# Shaping a minibinder against a bacterial toxin

The target is a bacterial toxin, or possibly one domain of it.

Target sequence: MVVRRRPLAADDIAEISDHIADDSLRAADRWIDQLDEQFRLLATQPLMGRARDELAPGLRSFPFGRYVIFYQPIEGGIDVVRLLHSARDVDAQFGHLDA

Starting binder sequence: MEVEDFEIEPAGDRARITFHLVDGGEEVVEVPIPPGATDRDVFRAAARKMKELGLDLSPKLRFFVYESIKALLERLRQ

Co-folded model of the target and the binder:
């Protein structure tokens, strides 16, 4: 079972966890654990998220608190593409994902 | 630059953090601790320096850096 993270997704995670840590290190640690748990669950059922092919081929989304996990199924798991606030306009975020 | 581990020590009015890189190199960061600085002020300063150097830390390792800073600040305030 594989969970990969693109560089921009790693940046998203670091930015969010740093903001939480500003208020509470314990809350940040818990949030990180919850996010990792969610990634593991998505990796076991990669088609569970909503298809978002209008944004990029093969892209899927799944809600996580006030954020949305954007990922692509891969052999044996998922590739996490972005983690964005649910109120964000996402159209501009995915224009560079195609190979 | 991917970080494997780190060490932290007081260095006068600064916290010195030595990051050990997966490729075998080191990057040393000195984070200022001005009088009256909150934990948040020092965390933000450390995060800025890590970003400026392009240091890549796992989320868990970033958490340990912040915990170590907090522990160091607590010792200095006694």
């Amino acid at each position: 079972m594989v969970v990969r993270r693109r560089p921009l997704a790693a940046d998203d995670i670091a930015e969010i966890s740093d903001h939480i840590a500003d208020d509470s290190l314990r809350a940040a640690d818990r949030w990180i654990d919850q996010l990792d748990e969610q990634f593991r669950l998505l990796a076991t059922q990669p088609l569970m998220g909503r298809a978002r092919d209008e944004l990029a081929p093969g892209l899927r989304s799944f809600p996580f608190g006030r954020y949305v996990i954007f990922y692509q199924p891969i052999e044996g798991g998922i590739d996490v593409v972005r983690l964005l606030h649910s109120a964000r306009d996402v159209d501009a975020q995915f224009g560079h994902l195609d190979a | 630059m991917e970080v494997e581990d780190f060490e932290i020590e007081p260095a006068g009015d600064r916290a010195r953090i030595t990051f050990h890189l997966v490729d075998g190199g080191e990057e040393v960061v000195e984070v200022p601790i001005p009088p009256g600085a909150t934990d948040r002020d020092v965390f933000r300063a450390a995060a800025r320096k890590m970003k400026e150097l392009g240091l890549d830390l796992s989320p868990k390792l970033r958490f340990f850096v912040y915990e170590s800073i907090k522990a160091l600040l607590e010792r200095l305030r006694q």

All structures and binding effects described here come from computation rather than measurement.

## Contacts from the binder's two helices

Is F43W, in the binder's first helix, likely to be harmful to binding? Yes, it is predicted to be very harmful. In the starting design, F43 rests against target L25, a pairing of two hydrophobic side chains. With tryptophan, the binder has no reliable placement on the target, perhaps because the double ring is too bulky. The starting design remains the parent, the best design so far and the one each change is made on.

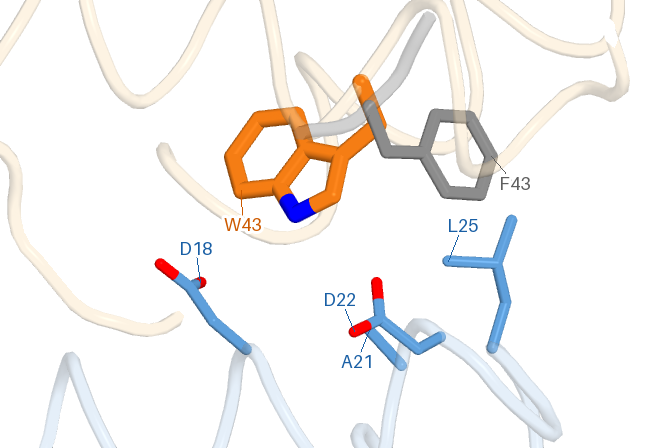
F43W overlaid on the parent's pose, with the old side chain in gray, the new one in orange, and target D18, A21, D22 and L25 in blue. The close-ups each come from a single predicted structure, whose polar contacts are dashed; some don't hold up in repeat predictions, and the text doesn't count them.

Which better describes the R44N design: a stronger binder than the parent, or a weaker one? A much weaker one, by prediction. R44, also in the first helix, forms a salt bridge with target D22. Asparagine is short and uncharged, so the loss of that bridge may explain why no convincing complex emerges.

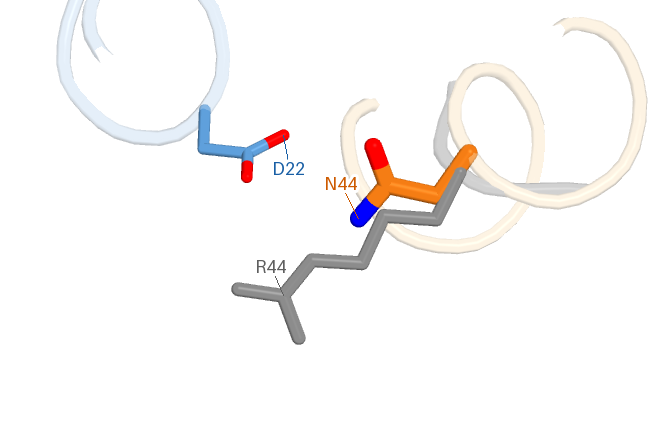
R44N overlaid on the parent's pose, beside target D22.

In terms of predicted binding, is P59V an improvement or a regression? A large regression. P59, in the binder's second helix, sits against target I32, while the valine design has no clear binding position. Valine is hydrophobic too, which suggests that proline's compact ring or its constraint on the backbone matters here.

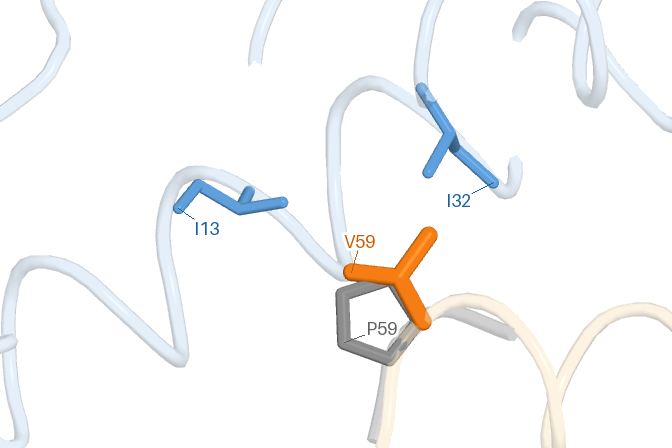
P59V overlaid on the parent's pose, with target I13 and I32.

Is R62Y harmful or helpful to the modelled complex? Harmful. From the second helix, R62 leans on target A14 and forms a salt bridge with target D18. Tyrosine offers a surface for packing but no positive charge. That is a plausible cause, although the design's placement is too uncertain to show what the ring does.

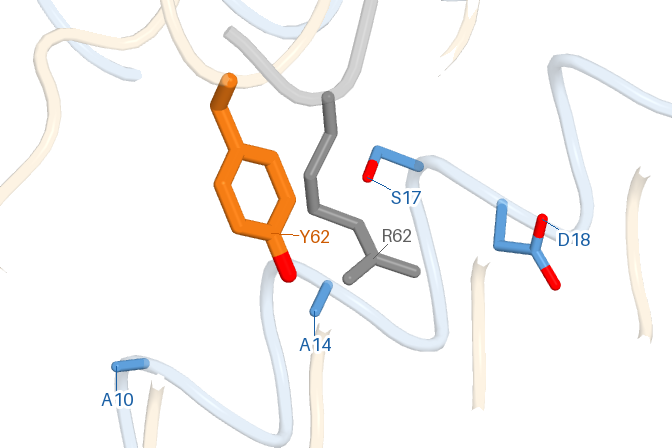
R62Y with target A10, A14, S17 and D18.

## The first helix beside target L25

Could you say whether F43Y is likely to hurt the interaction? Yes, it is expected to hurt badly. Tyrosine only adds a hydroxyl to the ring that meets target L25, yet the binder no longer docks with any certainty. The site may lack room for that polar group, or a partner for it.

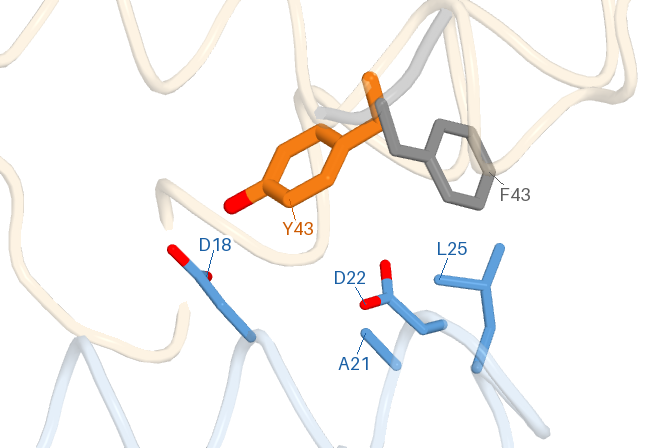
F43Y overlaid on the parent's pose, near target D18, A21, D22 and L25.

Up, down or flat: predicted binding after F43N? Far down. A small polar amide replaces the ring against target L25, and no dependable arrangement of the complex results. Asparagine is probably a poor partner for the oily side chain of leucine.

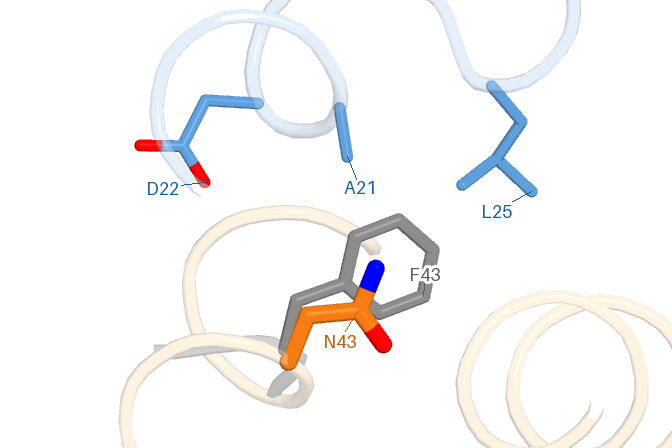
F43N overlaid on the parent's pose, near target A21, D22 and L25.

## Along the second helix

Is F64R likely to be harmful to binding? No, it is predicted to be highly beneficial. Neither phenylalanine nor arginine at binder position 64 keeps a steady contact with the target, so the contacts do not explain the gain. Extra positive charge might suit the aspartate-rich target surface, but that is conjecture. F64R is carried forward in the new parent.

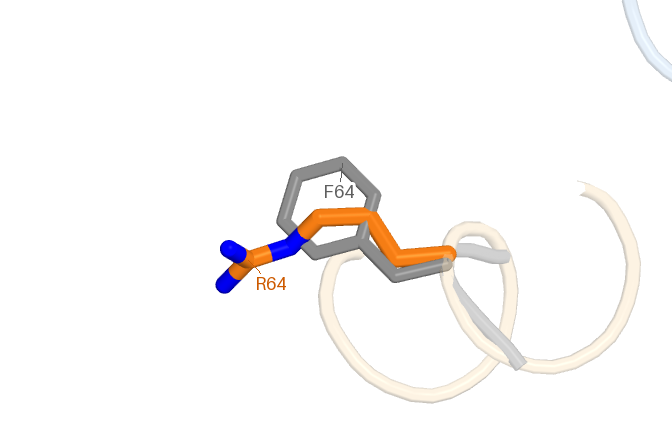
F64R, with no target residue near enough to be drawn.

Is the Y66F design expected to be a stronger binder than this parent, or a weaker one? A much weaker one. Y66 lies against target D18 and hydrogen-bonds to it. Phenylalanine keeps the ring but lacks the hydroxyl, and the binder's position becomes uncertain, which suggests that the hydrogen bond helps anchor it.

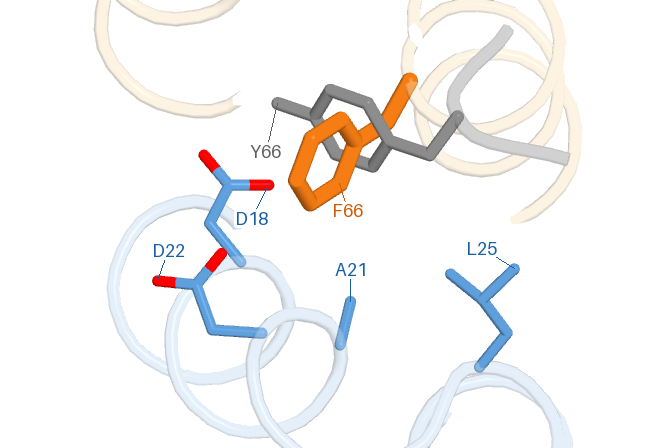
Y66F with target D18, A21, D22 and L25.

## Around target D22 and L25

For predicted binding, is R40N an improvement or a regression over the parent? A regression. In this parent, R40 in the first helix presses against target D22 and forms a salt bridge with it. Asparagine stays in contact and hydrogen-bonds to that residue's backbone instead. The new bond brings no net benefit, possibly because an amide must give up contact with water to make it.

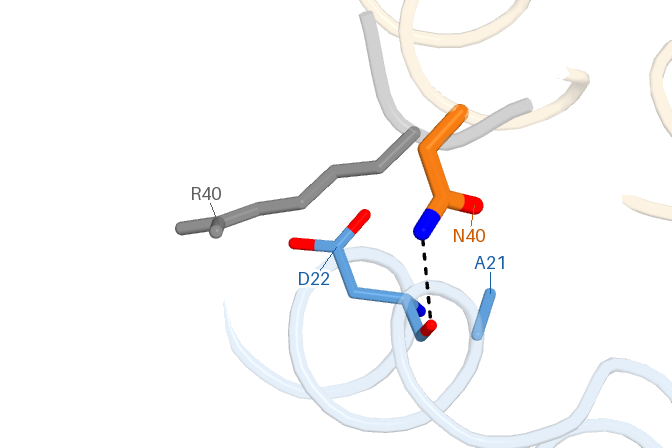
R40N with target A21 and D22.

Is E67F harmful or helpful to the complex? Very harmful, according to the prediction. E67, in the binder's second helix, only grazes target L25. A hydrophobic ring might seem a natural match for leucine, but the design finds no reliable binding position. The faint original contact does not account for so large a loss.

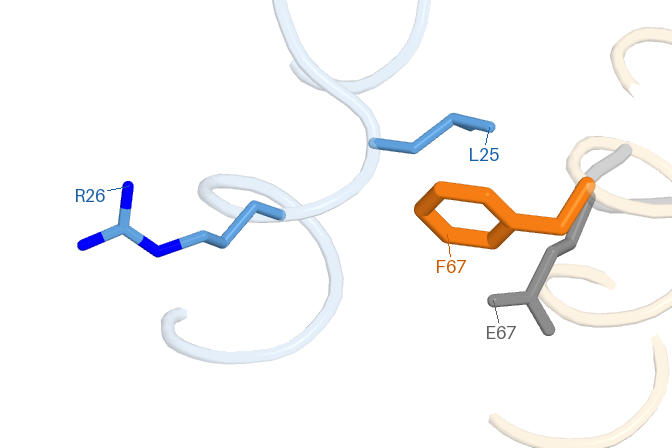
E67F overlaid on the parent's pose, with target L25 and R26.

Would you expect F43V to hurt the interaction? Yes, the computed loss is large. Valine does not hold the contact that phenylalanine makes with target L25, probably because it is too short. Other binder residues shift as well: K60 leaves target I32 and packs against target D29, while F63 picks up target S17 and A28. These new contacts evidently do not compensate.

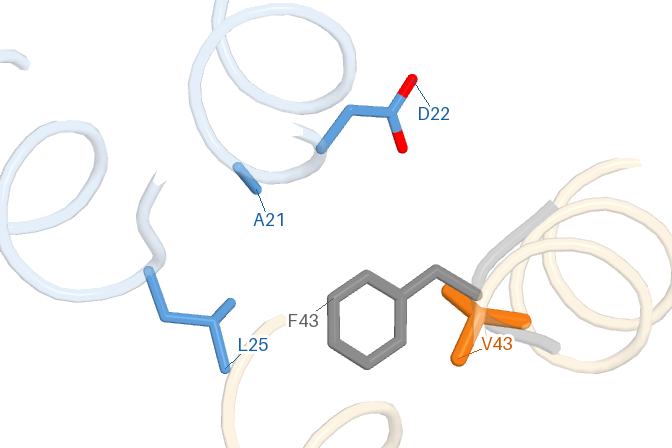
F43V with target A21, D22 and L25.

Does predicted binding go up, go down or stay flat after E67H? It goes far down. Glutamate just brushes target L25, and with histidine the complex is poorly defined. Since both rings tried here fare badly, the position may dislike bulk, or glutamate may support the binder's own structure. The contacts cannot settle which.

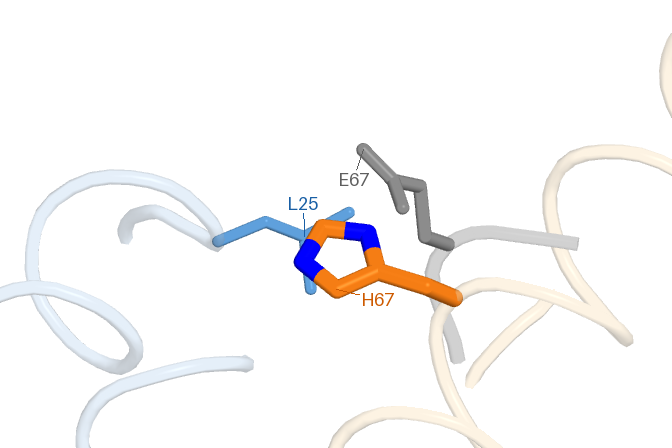
E67H beside target L25.

Is R40A likely to be harmful to binding? No, the prediction is that it helps. Alanine gives up the salt bridge but still nestles against target D22. The bridge therefore appears dispensable, and its loss alone cannot explain R40N. A small, helix-favoring residue may fit well here, whereas asparagine tends to suit helices poorly. R40A joins F64R in the parent.

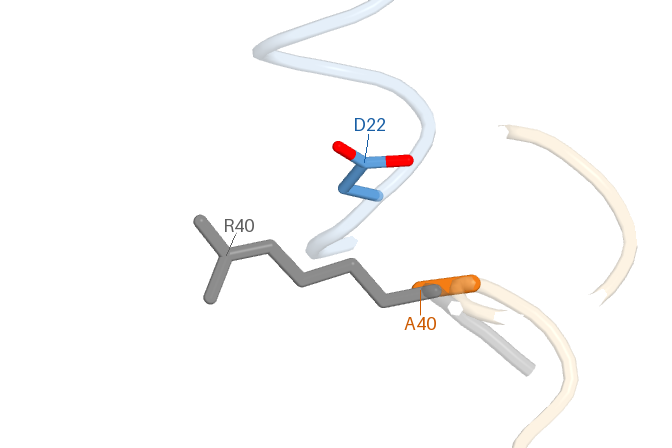
R40A beside target D22.

## The second helix across target L25 to D29

Which better describes the F63L design: a stronger predicted binder than the parent, or a weaker one? A stronger one. F63 contacts target L25 and D29, whereas leucine contacts target A28 and D29. The smaller, more flexible side chain may sit more comfortably on this stretch of target helix while staying hydrophobic. The parent now carries R40A, F63L and F64R.

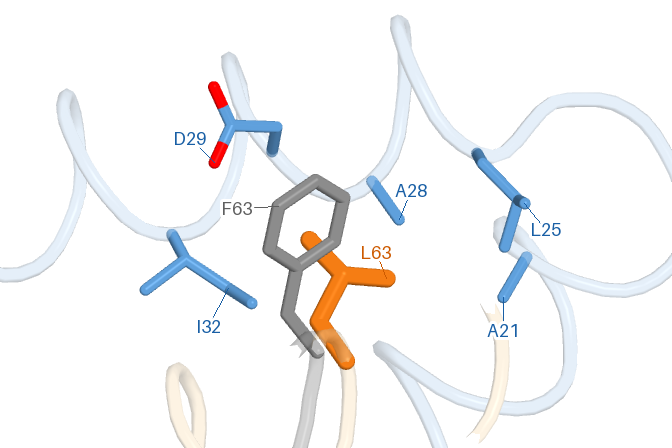
F63L with target A21, L25, A28, D29 and I32.

In terms of computed binding, is K70Q an improvement or a regression? A large regression. K70 lies against target L25, which glutamine hardly reaches. Packing is also lost between binder K60 and target I32, and between binder R62 and target A14. Lysine's long carbon chain may help seat the whole helix, and its charge could contribute too.

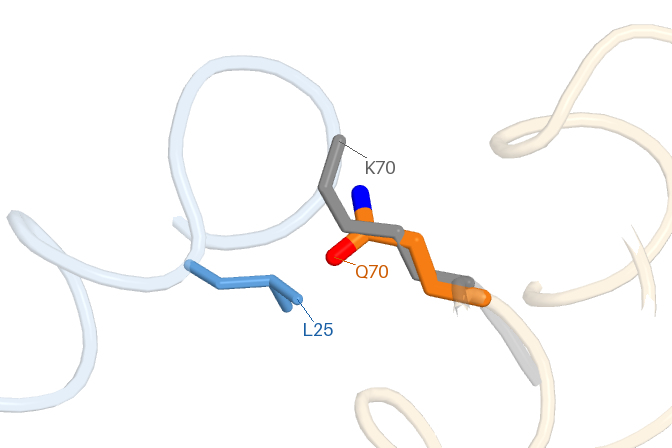
K70Q beside target L25.

## Hydrophobic packing from the first helix

Is F43L harmful or helpful to the modelled complex? Harmful. Leucine is hydrophobic, but it loses phenylalanine's contact with target L25 and makes no lasting one in its place. The same swap is favored at binder position 63, so the ring's value seems to depend on its surroundings.

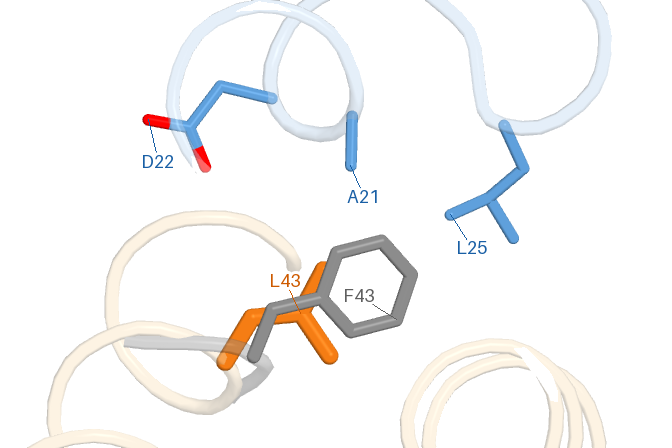
F43L with target A21, D22 and L25.

Could you say whether F43I is likely to hurt the interaction? Yes, it is predicted to hurt severely. Isoleucine fails to maintain the contact with target L25, and binder A40 also loses its packing against target D22. Like valine, it branches close to the backbone, which may explain why both are especially costly in this helix.

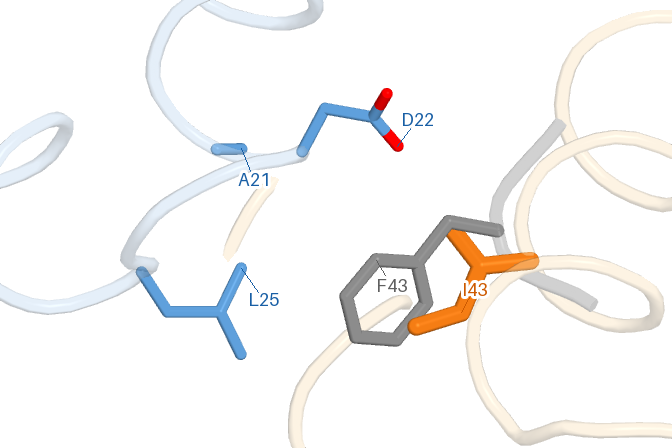
F43I with target A21, D22 and L25.

## The interface as a whole

The best design overall carries R40A, F63L and F64R. It is predicted to bind far better than the starting design, and its interface is modelled with confidence.

Final binder sequence: MEVEDFEIEPAGDRARITFHLVDGGEEVVEVPIPPGATDADVFRAAARKMKELGLDLSPKLRLRVYESIKALLERLRQ

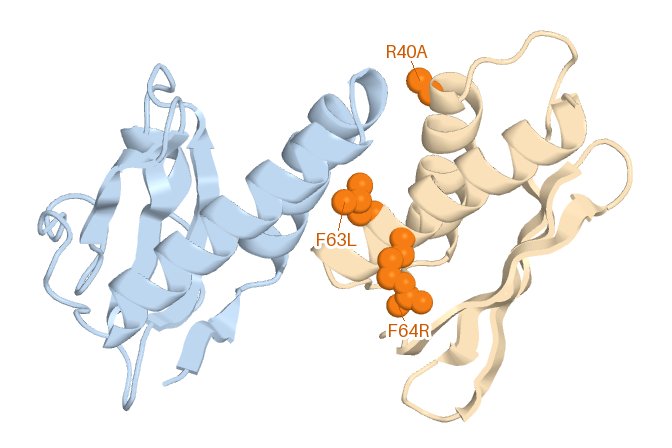
The final complex, with the target in pale blue, the binder in pale orange, and the side chains changed by R40A, F63L and F64R as orange spheres.

The predictions favor a binder that packs against the target's hydrophobic residues and meets its aspartates with positive charges or hydrogen-bond donors. Binder F43 and K70 cover target L25, binder P59 meets target I13 and I32, and binder L63 rests on target A28 and D29. Among the polar contacts, binder R44 pairs with target D22, K60 with target D29 and D33, and R62 with target D18, which also accepts a hydrogen bond from binder Y66.

On the binder, the predictions favor phenylalanine at 43 over every larger, smaller or more polar residue tried. They prefer a small alanine at 40, leucine over phenylalanine at 63, and arginine at 64, although that residue has no steady contact with the target. They argue against removing the charge at 44 or 62, dropping the hydroxyl at 66, swapping P59 for valine or K70 for glutamine, and placing asparagine at 40 or an aromatic ring at 67.